Engineer: What surface does this minibinder cover on its target, a pyridoxamine 5'-phosphate oxidase family protein from Nitrososphaerota?

The target sequence, possibly a single domain, is MIQYLIDSDIPIRLACLSTSDWPAVVSLWYVYRGEKFYCATQNTAKIVKYLRCSPKCGFEIAGDRFPYRGIRGYGKASILKDKGEDILRLLVQKYFKGKETSRLYKLLLSEKHLQDEVAIEVAPVSMFEWDYKERMSDSV

The 67-residue starting binder is NEEEEEEEKEELLEEMEEFMEELGMGEQFEQAKDALKGIKSLDILAKAFASLMFDPDSFPDYVASLQ

Modelled complex:
């Protein structure tokens, strides 16, 4: 569900092919907009190297607390060098909501802090939601 | 001065700790705290914290790259 993706404070887990052909799984915080997931990280991060070489990835956003629900799917990743600042800014705004006057918030949005970030854009090809809450409610 | 900058850094670290505890990530902050304390520049400290928060798998390599 789109509202779950917007309001979730659960990281996205990306499964991708490493450069040694072993699967890798990483956790990243994300914003969901325009029907895509956006993460920000350093250009030198291993996940960036992996996705440049092999852009097909799996993903999951799922909590580990009862009742269980989540979103799972697969898609294609793109590395956007010119969007890293914008996405990091959105992440800071999302997770520091209500703290906009704090020194930490202002520092995290400074130009020096934002440089050298890249965005990871994940465009879903297939995505589905599961929610054990509905099934568990029927059983209880 | 150095004393004011160190005091400012300590206040930022307290903000960071409080924020991560609100997200249930207090243990992750405790494991990272010594590395964050070693960072002298406040701008670099903020970037390291953002890495810890938003891409934790990359945080150790980022901190290592500062030295």

Analyst: The surface spans helices, strands and loops, mixing hydrophobic side chains with polar and charged ones. All structures and binding changes here are computed, and none has been checked by experiment.

Engineer: What happens with the binder swaps E15K and D61E?

Analyst: The starting binder has no reliable placement, so Glu15 in helix 1 and Asp61 in helix 4 have no assignable partners. Predicted binding is weaker. The placement stays uncertain, leaving no structural explanation.

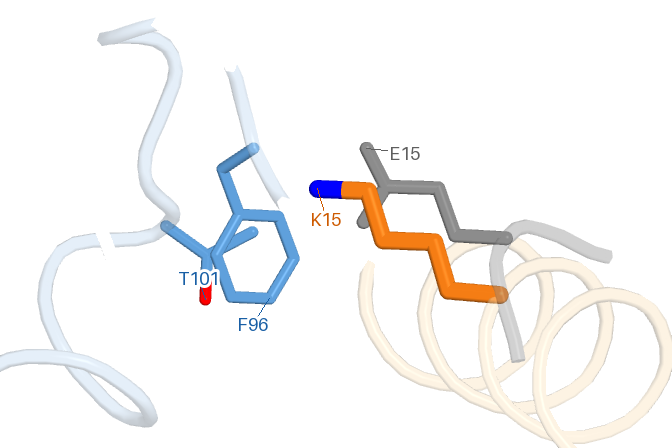
E15K is shown near target Phe96 and Thr101, with the old side chain gray, the new one orange and target residues blue. These views use one predicted model apiece and draw its polar contacts as dashes; the discussion ignores those that don't recur across predictions.

Engineer: Back on the starting design, what about E8V with F19L?

Analyst: Glu8 and Phe19 lie in binder helix 1, their partners unknown. The calculation disfavors the pair. It removes a charge and an aromatic ring, and no dependable pose emerges.

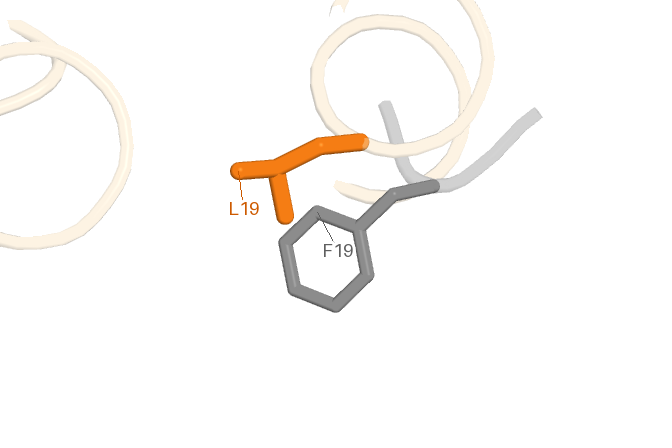
F19L is shown, with no target residue near enough to draw.

Engineer: And F19Y with D43K?

Analyst: Like Phe19, Asp43 in binder helix 3 has no trustworthy contacts. Predicted affinity decreases, and the docking is still too doubtful to say why.

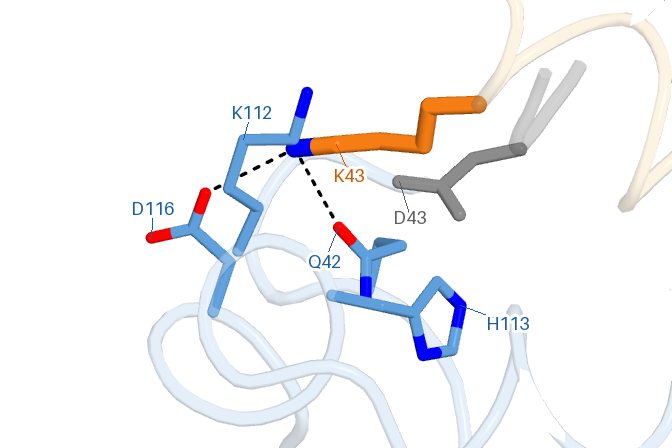
D43K is shown with target Gln42, Lys112, His113 and Asp116.

Engineer: How do E15S and M53A fare?

Analyst: They shorten binder Glu15 and, in helix 3, Met53, neither with a defined partner. The modelled interaction gets weaker, again without a settled pose. The starting design remains the baseline.

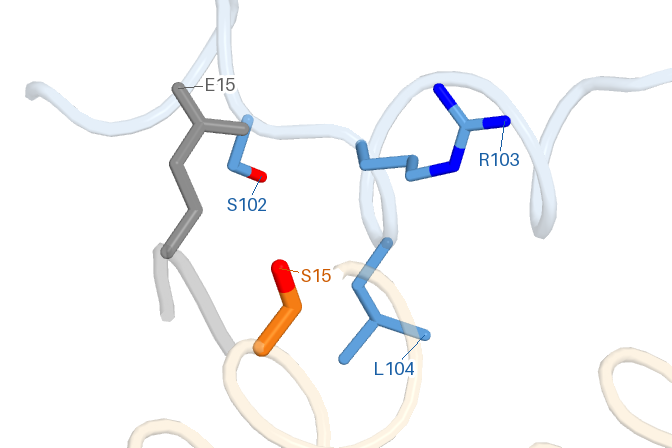
E15S is shown with target Ser102, Arg103 and Leu104.

Engineer: What does A46V do?

Analyst: Ala46 sits in binder helix 3, also without assignable contacts. Predicted binding is much stronger, and this becomes the baseline. The binder now has a credible pose, with Val46 against target Leu107, Leu108 and His113. Valine's two extra methyl groups probably fill hydrophobic space that alanine cannot reach, anchoring the helix.

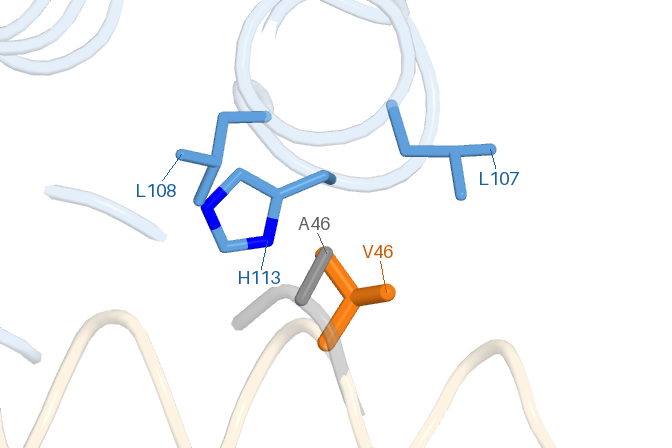
A46V is shown with target Leu107, Leu108 and His113.

Engineer: With Val46 in place, what about F19Y alone?

Analyst: Binder Phe19 rests against target Phe96, Lys99, Leu104, Tyr105 and Leu108. The swap is disfavored by the calculation. Tyr19 hydrogen-bonds to target Ser102 and the Tyr105 backbone but loses Leu108. Those bonds may not repay the cost of burying a hydroxyl in a largely oily patch.

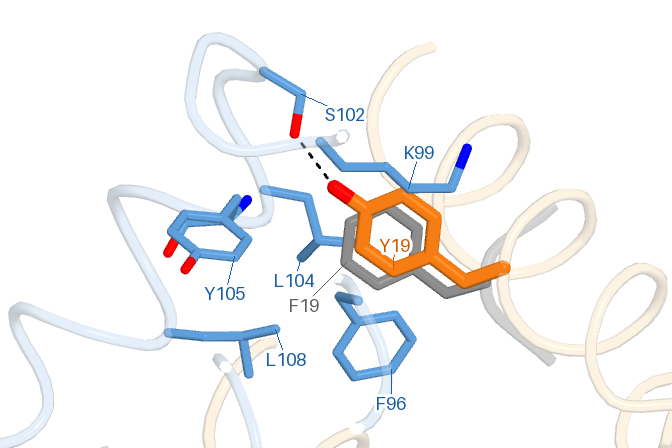
F19Y is shown with target Phe96, Lys99, Ser102, Leu104, Tyr105 and Leu108.

Engineer: And K37R?

Analyst: Lys37, in binder helix 2, has no lasting contact with the target. Predicted affinity is essentially unchanged, so the baseline stays. Arg37 finds no partner either, which probably explains the indifference.

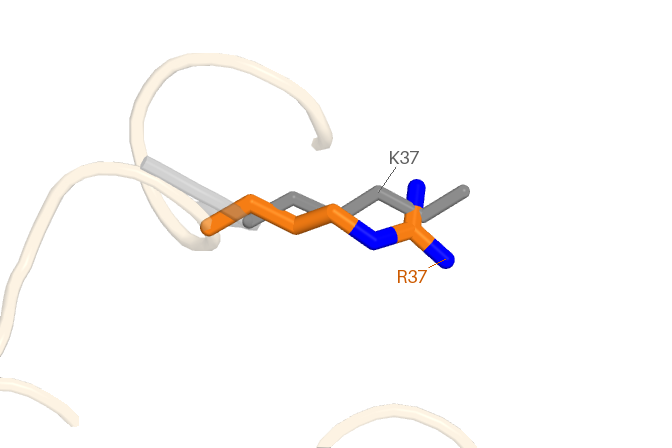
K37R is shown, with no target residue within drawing range.

Engineer: What comes of F19V with F54E?

Analyst: Phe19 occupies the patch just described, while Phe54 in binder helix 3 contacts target Trp29, Leu88, Leu91 and Val92. Predicted binding is weaker. Val19 reaches only target Phe96 and Lys99. Glu54 forms a backbone hydrogen bond with target Trp29 and touches Ala40 and Thr41, but lies near Glu117. Lost hydrophobic packing and repulsion between the acids could both contribute.

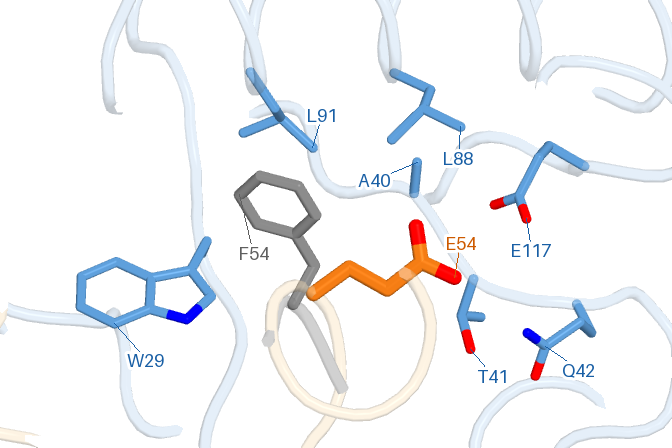
F54E is shown with target Trp29, Ala40, Thr41, Gln42, Leu88, Leu91 and Glu117.

Engineer: What about L12A and M53A?

Analyst: Leu12, in binder helix 1, leans on target Arg103, Leu104 and Leu107. Binder Met53 touches target Phe96 and hydrogen-bonds through its backbone to Trp29. Predicted affinity decreases sharply, and the pose becomes unreliable. Trimming both side chains probably strips support from both helices, though their shares cannot be separated.

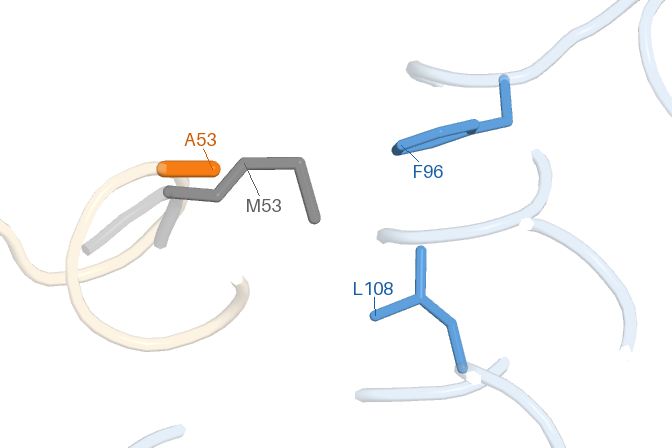
M53A is shown with target Phe96 and Leu108.

Engineer: How does the step with E15Q and F49M go?

Analyst: Binder Glu15 hydrogen-bonds to target Ser102 and the backbone of Leu104, which it also packs against. Phe49, in binder helix 3, covers target Leu104 and Leu108. The modelled interaction gets much weaker. Gln15 keeps the Leu104 contacts but loses Ser102, and Met49 only grazes Leu104. Thinner cover over the leucines, the missing bond or both may be responsible.

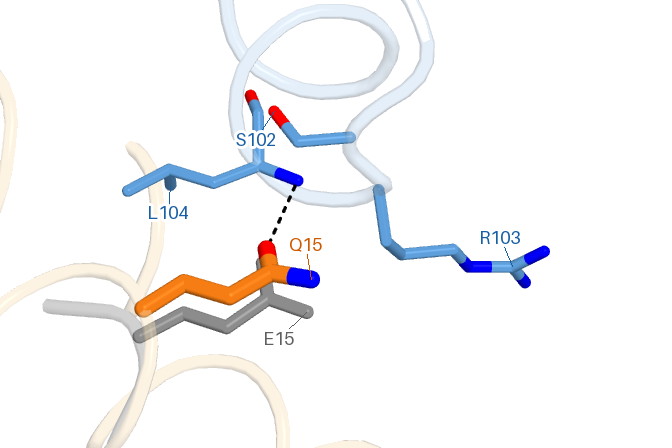
E15Q is shown with target Ser102, Arg103 and Leu104.

Engineer: And A50R together with F54E?

Analyst: Ala50, in binder helix 3, just brushes target Leu108, and Phe54 has its hydrophobic contacts around target Trp29. The calculation favors this pair, and both swaps join the baseline. The binder shifts. Arg50 forms a salt bridge with target Glu117, hydrogen-bonds to His113 and the Ala40 backbone, and lies against Leu88, Leu108 and His113. Glu54 pairs backbones with target Ser27, touches Leu28 and hydrogen-bonds to Thr41. Arginine plausibly complements the acidic spot that Glu54 approached earlier, but neither swap is isolated.

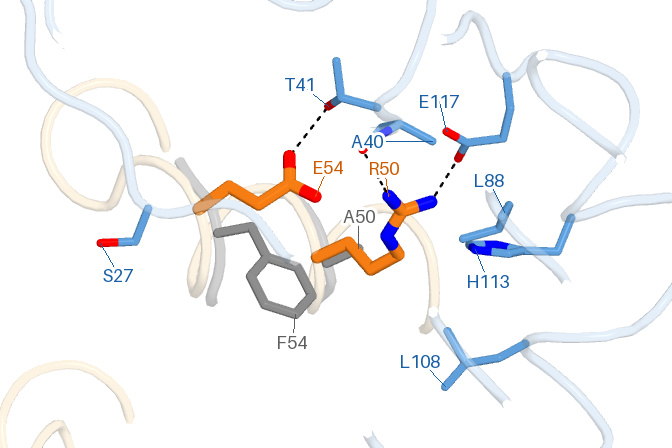
F54E and A50R are shown with target Ser27, Ala40, Thr41, Leu88, Leu108, His113 and Glu117.

Engineer: From there, what do F19V and D43P do?

Analyst: In the shifted pose, binder Phe19 touches target Trp29 and Phe96, and binder Asp43 touches target Lys112. Predicted affinity increases, so both swaps carry forward. Val19 retains Phe96, while Pro43 meets target Leu107, Lys112 and His113. Binder Lys47 also gains a salt bridge to target Glu117. Proline may suit the early part of helix 3 while adding nonpolar surface, and the ring at 19 may matter less in this pose. The credit belongs to the pair.

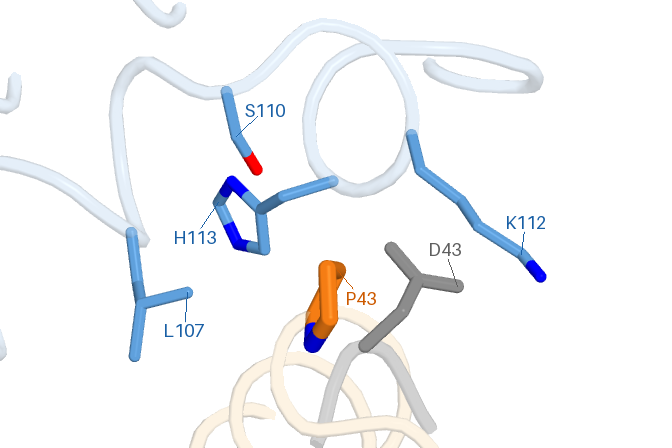
D43P is shown with target Leu107, Ser110, Lys112 and His113.

Engineer: What about E8M?

Analyst: Binder Glu8 lies against target Arg103 and forms a salt bridge with it. Predicted binding is far weaker. Met8 holds no steady contact, and binder Pro43 loses target Leu107 and His113. The charge pair likely pins helix 1 in a way a neutral side chain cannot.

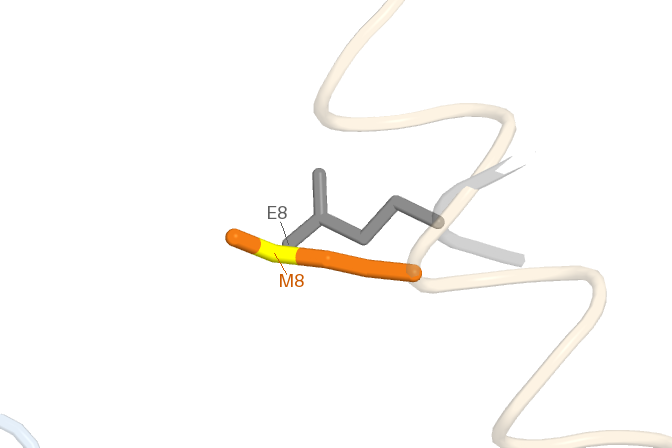
E8M is shown, with no target residue close enough to include.

Engineer: And L23S?

Analyst: Leu23, in binder helix 1, touches target Pro11. The modelled interaction holds about level, and the baseline keeps leucine. Ser23 has no stable partner, and binder Glu15 loses its bond to target Ser102, while binder Glu22 and Ser58 gain polar links to target Lys99 and Lys46, respectively. Either the losses are minor or the gains offset them.

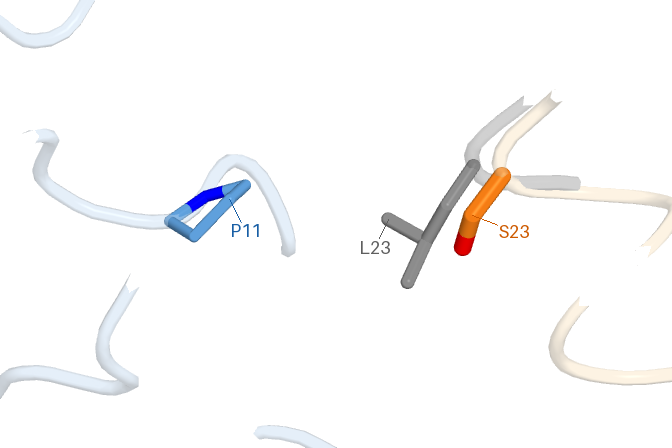
L23S is shown with target Pro11.

Engineer: What happens with Q28N and K37R?

Analyst: Gln28 and Lys37 are in binder helix 2, neither steadily touching the target. The pair is strongly disfavored by the calculation. The new residues make no steady contacts either, yet the pose moves and binder Glu8 loses target Arg103. K37R being neutral on an earlier baseline points toward Q28N or the combination, but local contacts do not explain the shift.

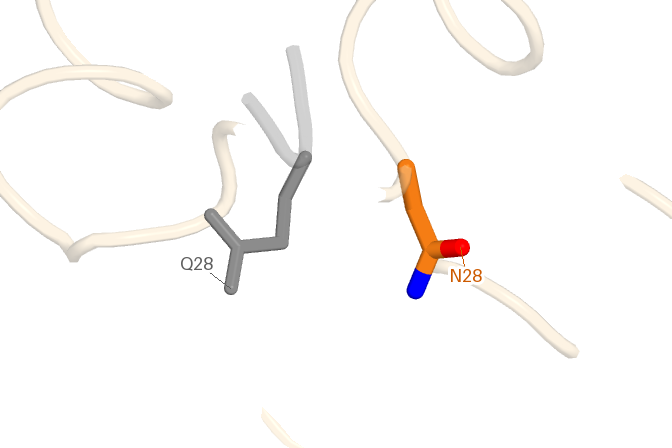
Q28N is shown, with no target residue near enough to appear.

Engineer: How about E15I with P43L?

Analyst: Binder Glu15 now hydrogen-bonds to target Ser102 and the backbones of Arg103 and Leu104, while binder Pro43 meets target Leu107, Lys112 and His113. Predicted affinity decreases. Ile15 touches Ser102 and Leu104 without hydrogen bonds, and Leu43 misses Leu107. Leaving the target's backbone groups without a polar partner probably costs something, as may the altered fit at 43.

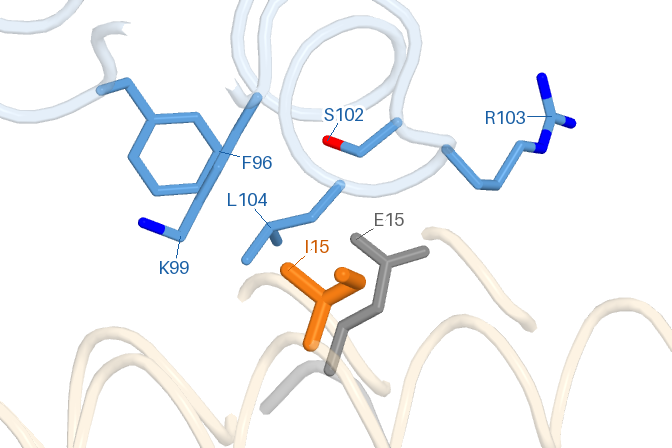
E15I is shown with target Phe96, Lys99, Ser102, Arg103 and Leu104.

Engineer: Which design comes out best overall?

Analyst: The one carrying F19V, D43P, A46V, A50R and F54E. Its interface is confidently modelled, and its predicted binding is far stronger than at the start.

Its sequence is NEEEEEEEKEELLEEMEEVMEELGMGEQFEQAKDALKGIKSLPILVKAFRSLMEDPDSFPDYVASLQ

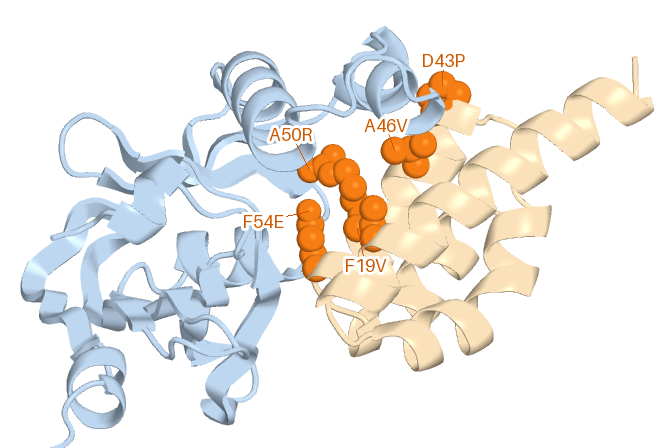
The final complex is shown with the target pale blue, the binder pale orange and side chains that differ from the start as orange spheres.

Engineer: So what does this target want from a binder?

Analyst: The predictions favor hydrophobic cover from binder helices 1 and 3 over target Leu104, Leu107 and Leu108. Valine at binder position 46 has the clearest support, with Leu12 and Pro43 alongside it. Around that core they favor matched polar groups: binder Glu8 for target Arg103, binder Glu15 for the backbone beside target Ser102, and binder Lys47 and Arg50 for target Glu117. Binder Glu54, along the target strand at Ser27, is favored together with Arg50, and Val19 together with Pro43 in that shifted pose.

They disfavor replacing the acid at binder position 8 with a hydrophobic residue and, in the earlier pose, adding a hydroxyl at 19. Paired swaps also caution against trimming Leu12 and Met53, replacing Glu15 and Phe49, or placing an uncompensated acid near target Glu117. Even conservative swaps in binder helix 2, away from the interface, can greatly weaken predicted binding.